Client: The target is the molybdopterin synthase catalytic subunit from a Gammaproteobacteria bacterium.

Target sequence: MHIKICPEAFNPWSEVADYPTHSKMKPGSYGACSVFVGFMRDFNLGDKVRCMELEHYHGMTEKLLTEHAEKVNQQYDLAELLIMHRVGMIYPQDPIVLVAAWSAHRAEAFDGCRDMMEYLKAKATFWKRESLEDSEDQRWVDNRKAMS

Starting minibinder: DRESEEERRIERLKERMKRNAEIMMEYLEENDDITREEIEQLIRRIKQWKRFMRAAGDFEAAEEFERHIRVLEERLRRQ

Co-folded model of the target and the binder:
Amino acid sequence: MHIKICPEAFNPWSEVADYPTHSKMKPGSYGACSVFVGFMRDFNLGDKVRCMELEHYHGMTEKLLTEHAEKVNQQYDLAELLIMHRVGMIYPQDPIVLVAAWSAHRAEAFDGCRDMMEYLKAKATFWKRESLEDSEDQRWVDNRKAMS
Amino acid sequence: DRESEEERRIERLKERMKRNAEIMMEYLEENDDITREEIEQLIRRIKQWKRFMRAAGDFEAAEEFERHIRVLEERLRRQ
Repeated sequence: MHIKICPEAFNPWSEVADYPTHSKMKPGSYGACSVFVGFMRDFNLGDKVRCMELEHYHGMTEKLLTEHAEKVNQQYDLAELLIMHRVGMIYPQDPIVLVAAWSAHRAEAFDGCRDMMEYLKAKATFWKRESLEDSEDQRWVDNRKAMS
Repeated sequence: DRESEEERRIERLKERMKRNAEIMMEYLEENDDITREEIEQLIRRIKQWKRFMRAAGDFEAAEEFERHIRVLEERLRRQ
């Protein structure tokens, strides 16, 4: 099992292709691999999306991810589980997340990959940096004084 | 319609900030090995989210984040 927080762009396809070569997986021990890749989109609702910045808690986010990934690995009897998640400045079309699950049979690969992605979406401690506070704080304070 | 979508997006963002903060506060309660640097990292982030909540007019959430900050600052003093 391998979990990596990536501050720079990565190529998910080469990461998946190369992982079995460097892992302890026995040749022929797996019959399935399920892969999910999430990407930064260019346009949403007709508006151009330029970039976003993702942050995390150094050390703590990794520990929480590892704890859940270990449960997934055991629950679905996976041969291997690879997780990579981008942080920092992310541009349109960049990969954000890779989850790859290897198992003897396809059901466990699908289920383990999906379980891990649902955790990443719902509970993993990543967040988008928002710029609302720099200007909006000051404007809202002034409006509050006017309304008193 | 876009204004409504933006309002819903902001509400989802606020909910994720609240949940994220709760997860990390639980993590601190359950772990003895958290470092000063990790606590300081949390304080900085939650202070930014408190400012975001004030700007968004969610003063109840801002007060909850202030309570989290006080717990974290107290822990920092005892380490």

Consultant: All structures and binding effects here are predicted by computation, not measured in a laboratory.

Client: What about binder phenylalanine 52 to valine? Phe52 rests against target Leu132.

Consultant: The variant is predicted to bind better and becomes the parent. Val52 still meets Leu132, the binder shifts, and its Gln41 reaches target Met60. The smaller side chain may let the helix settle differently.

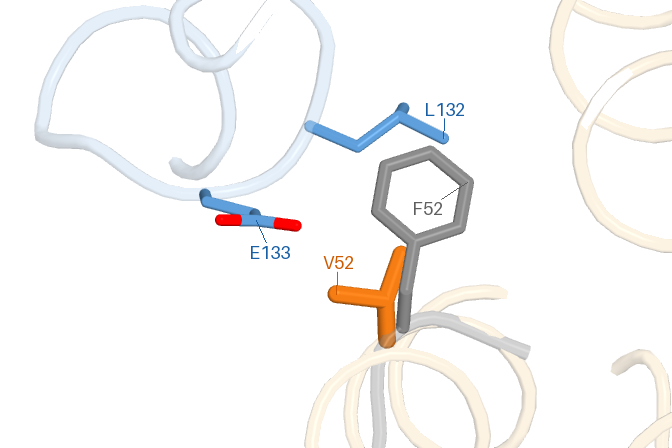
Binder phenylalanine 52 to valine near target Leu132 and Glu133, with the old binder overlaid on the new pose, the old side chain gray, the new orange and target residues blue. Dashes in these pictures mark polar contacts in a single prediction; the discussion ignores those that don't recur across predictions.

Client: Glutamate 5 to arginine with arginine 45 to isoleucine? Glu5 has no stable partner; Arg45 forms salt bridges with target Glu55 and Glu133 and lies against Tyr57 and Trp127.

Consultant: The calculation disfavors it. Arg5 only grazes target Leu45. Ile45 keeps the aromatic contacts but cannot pair with the glutamates, a plausible cost.

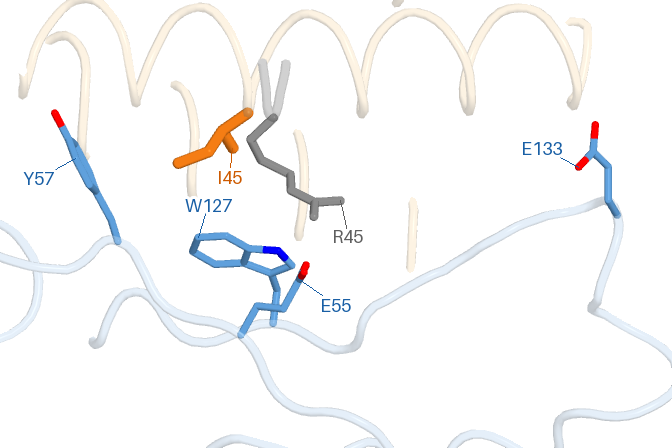
Arginine 45 to isoleucine, with target Glu55, Tyr57, Trp127 and Glu133.

Client: Glutamate 5 to arginine with glutamine 41 to asparagine? Gln41 touches target Tyr57, His58 and Met60 and hydrogen-bonds to the His58 backbone.

Consultant: Predicted binding is far worse. No reliable placement emerges, so contacts cannot explain why.

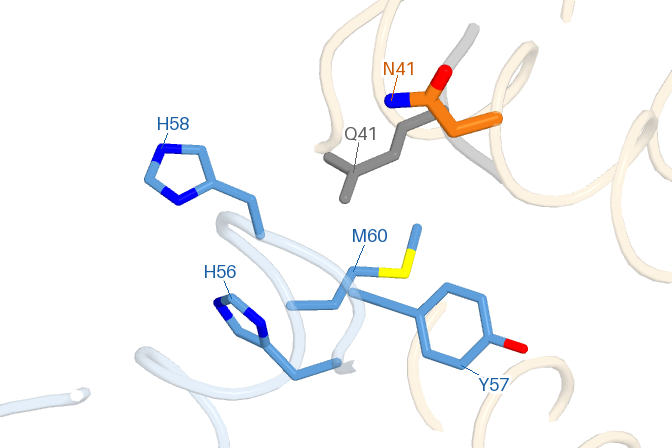
Glutamine 41 to asparagine, with target His56, Tyr57, His58 and Met60.

Client: Arginine 45 to isoleucine, replacing that salt-bridging residue, plus alanine 55 to leucine, where the binder makes no steady contact?

Consultant: This is strongly disfavored by the calculation. The binder's position becomes uncertain, and neither edit can be singled out.

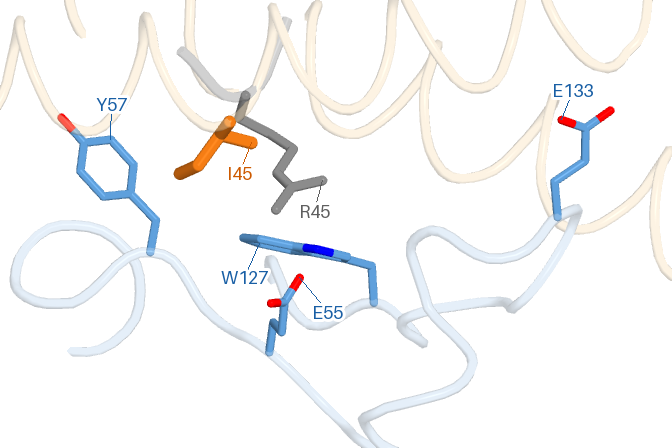
Arginine 45 to isoleucine, beside target Glu55, Tyr57, Trp127 and Glu133.

Client: Arginine 45 to isoleucine with isoleucine 34 to valine? Ile34, in the binder's loop, touches target Met60.

Consultant: The pair is predicted to be deleterious. Val34 loses Met60, and Ile45 again lacks the salt bridges. Their recurring loss suggests the charge matters, though that edit never comes alone.

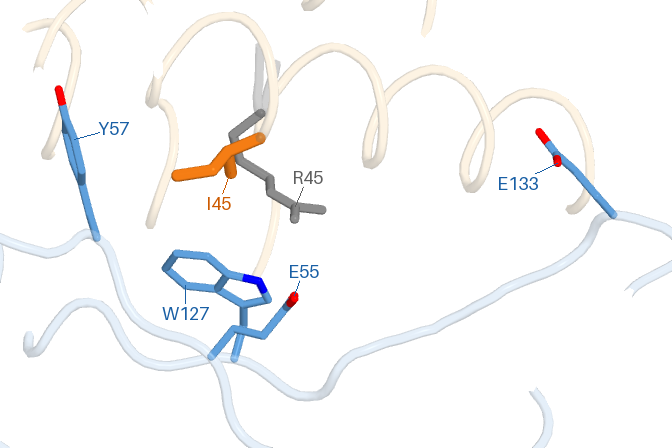
Arginine 45 to isoleucine, near target Glu55, Tyr57, Trp127 and Glu133.

Client: And alanine 55 to leucine alone, at that non-contacting position?

Consultant: It is predicted to bind worse. Leu55 reaches target Leu132, but binder Gln41 and Leu42 lose target Met60. The added contact apparently does not repay disturbance elsewhere.

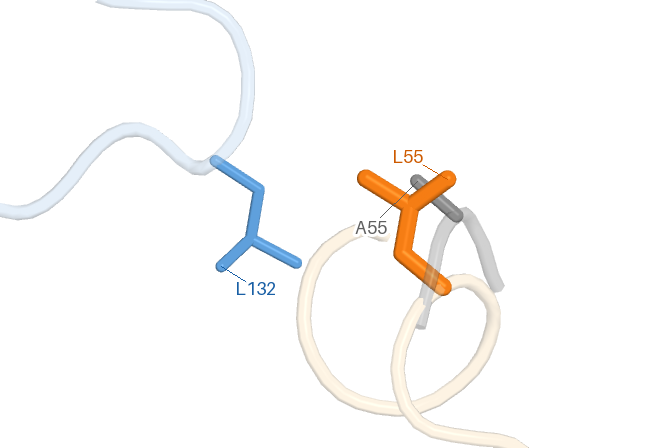
Alanine 55 to leucine, with target Leu132.

Client: Leucine 42 to tyrosine with tryptophan 49 to glutamine? Leu42 sits against target Tyr57 and Met60; Trp49 contacts target Trp127 and hydrogen-bonds to Glu133.

Consultant: The calculation strongly favors this variant, the new parent. Tyr42 keeps Tyr57 and hydrogen-bonds to the target backbone at His58 and Met60, while Gln49 bonds to Tyr57. The binder shifts, bringing its Met17 onto target Trp127. Satisfying polar groups along this target loop probably helps, though the edits share the credit.

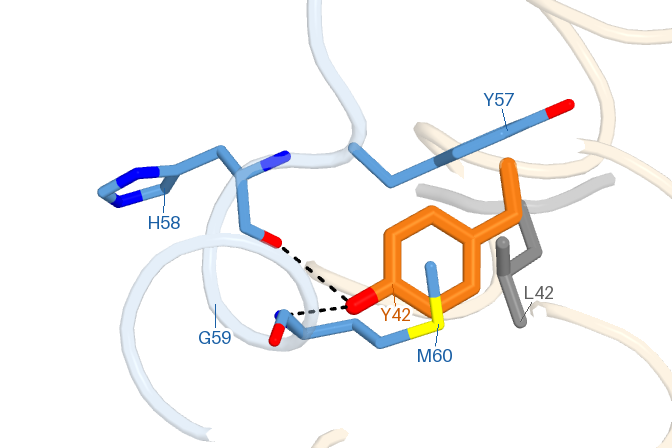
Leucine 42 to tyrosine, with target Tyr57, His58, Gly59 and Met60.

Client: Arginine 16 to lysine with methionine 17 to histidine? Both touch target Trp127, and Arg16 hydrogen-bonds to the backbone of target Lys121.

Consultant: They are predicted to be neutral, so the parent stays. Lys16 bonds to the backbone of target Ala124 instead, and His17 keeps Trp127. Each seems an adequate stand-in.

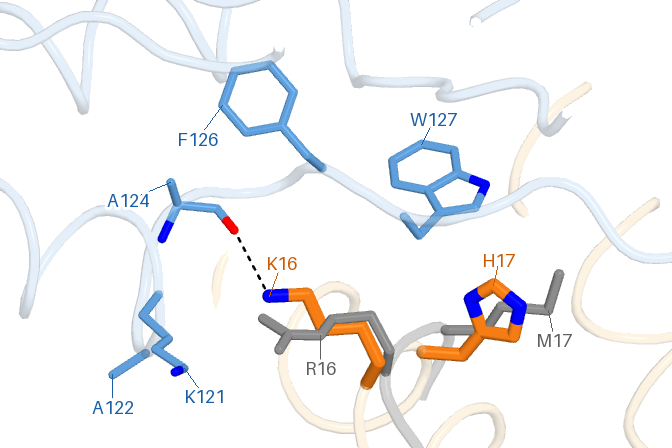
Arginine 16 to lysine and methionine 17 to histidine, with target Lys121, Ala122, Ala124, Phe126 and Trp127.

Client: Arginine 9 to tyrosine with tyrosine 27 to isoleucine? Arg9 pairs with target Glu130 but lies near the like-charged Arg50; Tyr27 covers target Met60, Lys63 and Leu64.

Consultant: The variant is predicted to bind far worse, with no dependable pose. Losing a salt bridge and a broad ring together may be too much.

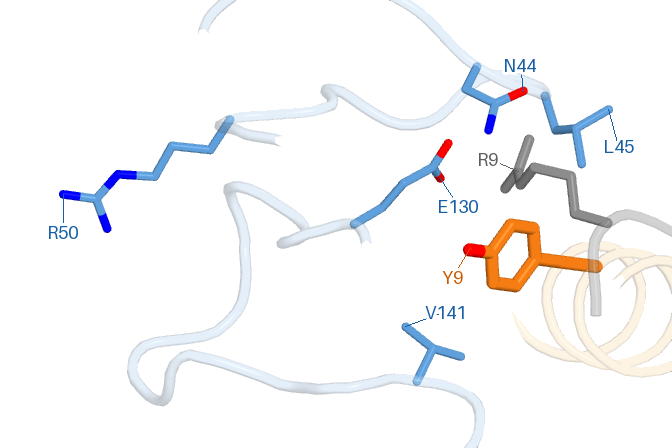
Arginine 9 to tyrosine, with target Asn44, Leu45, Arg50, Glu130 and Val141.

Client: Arginine 16 to leucine with glutamate 38 to leucine? Arg16 engages target Lys121 and Trp127; Glu38 just brushes target His58 and Gly59.

Consultant: The calculation heavily disfavors them, and the arrangement is unresolved. Leucine's side chain cannot hydrogen-bond, which might matter at 16, but the cause is uncertain.

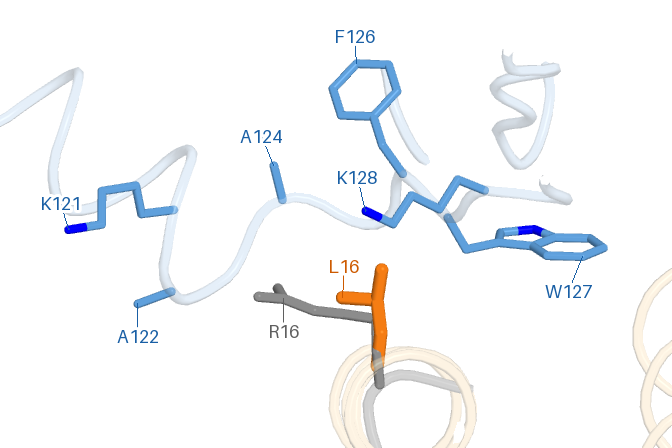
Arginine 16 to leucine, with target Lys121, Ala122, Ala124 and Phe126 through Lys128.

Client: Glutamate 5 to arginine with arginine 16 to glutamine? Glu5 is still unpartnered, and Arg16 holds those same contacts.

Consultant: This is predicted to be beneficial and becomes the parent. Arg5 forms a salt bridge with target Asp47, touches Gly46 and bonds to the Leu45 backbone; binder Arg9 joins it at Asp47. Gln16 keeps target Trp127 and bonds to the Lys128 backbone. Positive charge seems to suit this loop, although Arg5 appeared in disfavored variants of an earlier parent, so context probably matters.

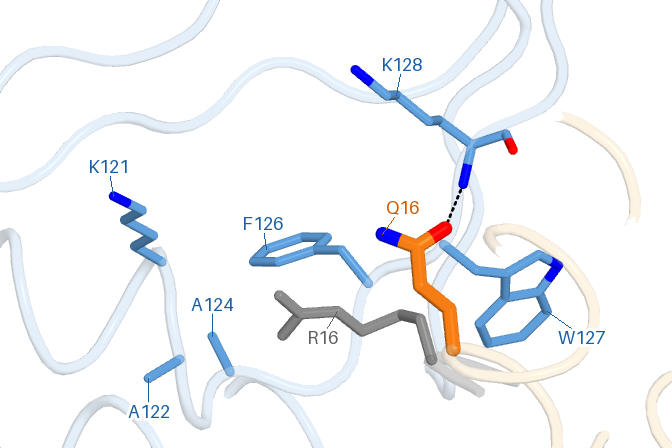
Arginine 16 to glutamine, with target Lys121, Ala122, Ala124 and Phe126 through Lys128.

Client: Isoleucine 23 to valine with glutamine 41 to asparagine? Ile23 contacts target Met60 and Thr125; Gln41 bonds to the backbone of target His58.

Consultant: Predicted binding is worse. Val23 keeps both partners, but Asn41 only skims target His56 and His58. Shorter side chains may fit less snugly.

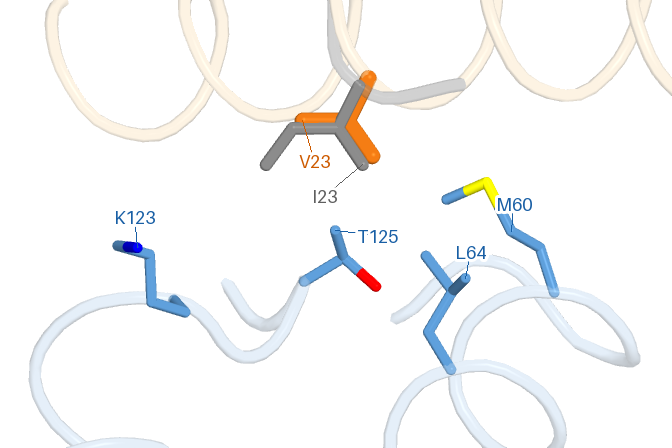
Isoleucine 23 to valine, with target Met60, Leu64, Lys123 and Thr125.

Client: The same glutamine 41 to asparagine, with glutamate 22 to proline? Glu22 has no regular target contact.

Consultant: The calculation finds little difference, and the parent is kept. Pro22 stays off the interface, Asn41 loses the hydrogen bond, and binder Arg5 and Arg9 trade partners. Proline usually strains a helix, so the tolerance is unexplained, but Gln41's bond seems dispensable here.

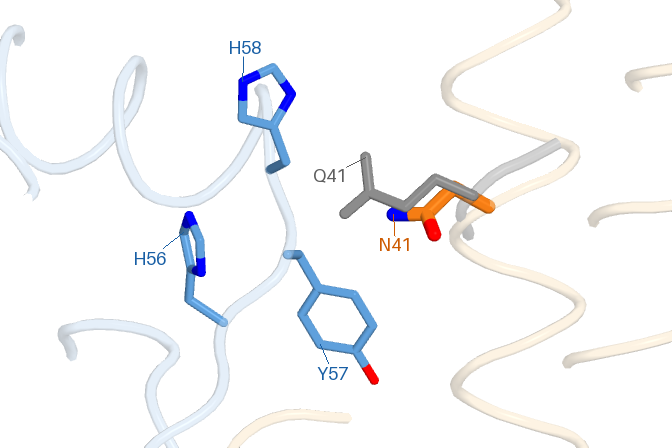
Glutamine 41 to asparagine, with target His56, Tyr57 and His58.

Client: Arginine 9 to alanine with arginine 45 to tyrosine? Arg9 bridges target Asp47 and Glu130. Arg45 pairs with target Glu55, bonds to the His56 backbone and touches Tyr57 and Trp127.

Consultant: They are predicted to be highly deleterious. Ala9 loses contact, Tyr45 keeps only the aromatic partners, and binder Arg5 leaves Asp47 as the pose moves. Lost charge pairing is the likely reason.

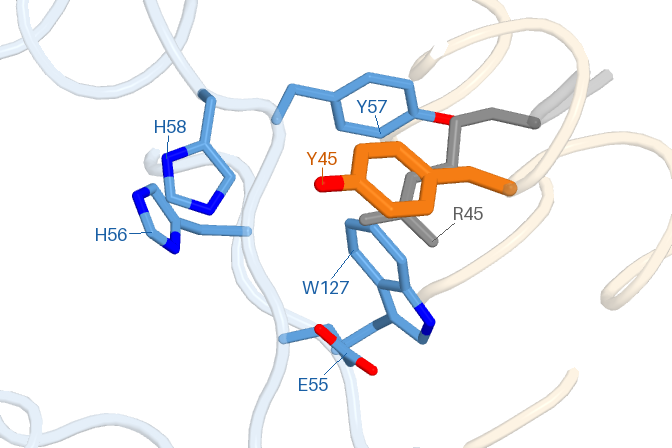
Arginine 45 to tyrosine, with target Glu55 through His58 and Trp127.

Client: Methionine 17 to alanine? Met17 lies against target Trp127.

Consultant: This single edit is predicted to bind far worse. Ala17 no longer reaches the ring. Since histidine kept that contact in a neutral variant, the position probably needs enough bulk to cover Trp127.

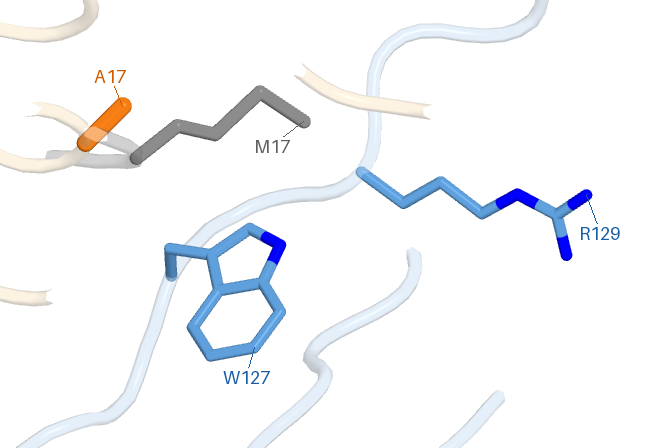
Methionine 17 to alanine, with target Trp127 and Arg129.

Client: Glutamine 16 to glutamate with tyrosine 42 to phenylalanine? Gln16 engages target Trp127 and Lys128; Tyr42 bonds to the target backbone at His58 and Met60.

Consultant: The calculation strongly disfavors the pair. Glu16 keeps its Lys128 bond but loses Trp127. Phe42 touches target Tyr57 and Met60 without hydrogen bonds, and binder Asn31 and Asp33 release target Lys63. The missing hydroxyl is a plausible cause, though the new charge may contribute.

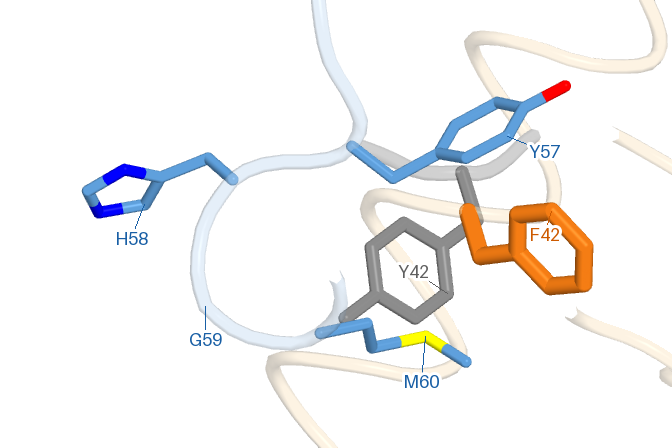
Tyrosine 42 to phenylalanine, with target Tyr57, His58, Gly59 and Met60.

Client: Arginine 9 to tyrosine with arginine 19 to alanine? Arg9 has its salt bridges, and Arg19 bonds to the backbone of target Ala122.

Consultant: The variant is predicted to bind worse. Tyr9 touches target Glu130 and bonds to its backbone, but the salt bridges vanish and Ala19 has no partner. Either loss could be responsible.

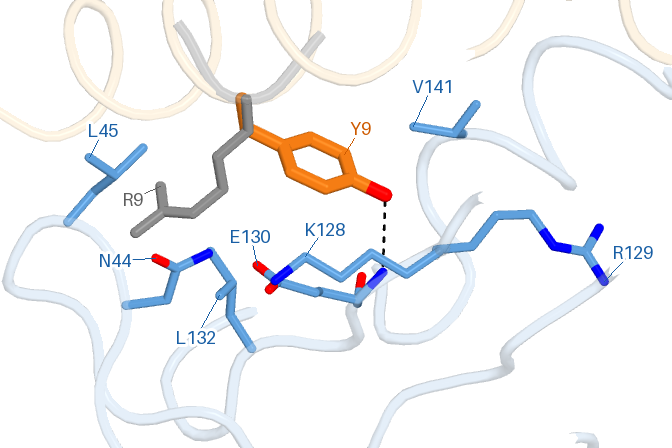
Arginine 9 to tyrosine, with target Asn44, Leu45, Lys128 through Glu130, Leu132 and Val141.

Client: Glutamine 41 to asparagine with alanine 55 to leucine? Gln41 holds target His58, while Ala55 has no steady partner.

Consultant: This is disfavored by the calculation. Asn41 hardly reaches His58, and Leu55 finds no lasting contact. Leucine was also unfavorable alone, but these contacts do not clearly explain the drop.

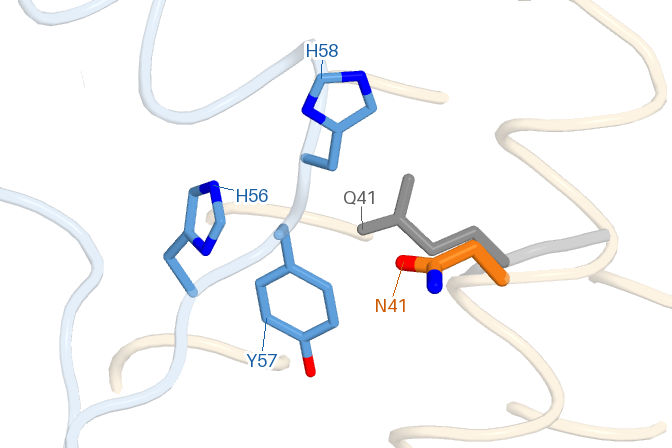
Glutamine 41 to asparagine, beside target His56, Tyr57 and His58.

Client: Which design is best overall?

Consultant: The current parent, carrying Arg5, Gln16, Tyr42, Gln49 and Val52. It is predicted to bind far better than the start, with a confidently modelled interface.

Final sequence: DRESREERRIERLKEQMKRNAEIMMEYLEENDDITREEIEQYIRRIKQQKRVMRAAGDFEAAEEFERHIRVLEERLRRQ

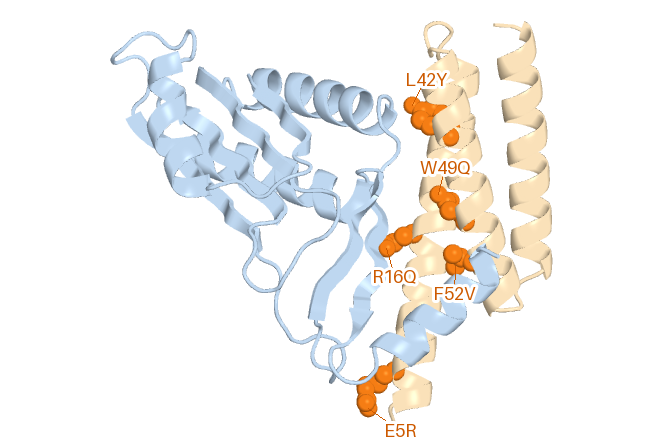
The final complex, with the target pale blue, the binder pale orange and side chains that differ from the start as orange spheres.

Client: What does this target want from a binder?

Consultant: The predictions favor a hydrophobic center with polar anchors. Binder Met17 supplies bulk against target Trp127, with Gln16 alongside bonding to the target backbone. Binder Ile23, Met24 and Tyr27 cover the patch around target Met60. Binder Tyr42 and Gln49 offer hydrogen bonds to the target loop from Tyr57 to Met60. Arginines at binder positions 5, 9 and 45 meet target Asp47, Glu130 and Glu55, and binder Asp33 pairs with target Lys63.

The predictions argue against alanine at binder position 17 and leucine at 55, and favor valine over phenylalanine at 52. Less certainly, because the edits came in pairs, they discourage removing the charge at 9 or 45, the ring at 27 or the hydroxyl at 42, and placing leucine or glutamate at 16.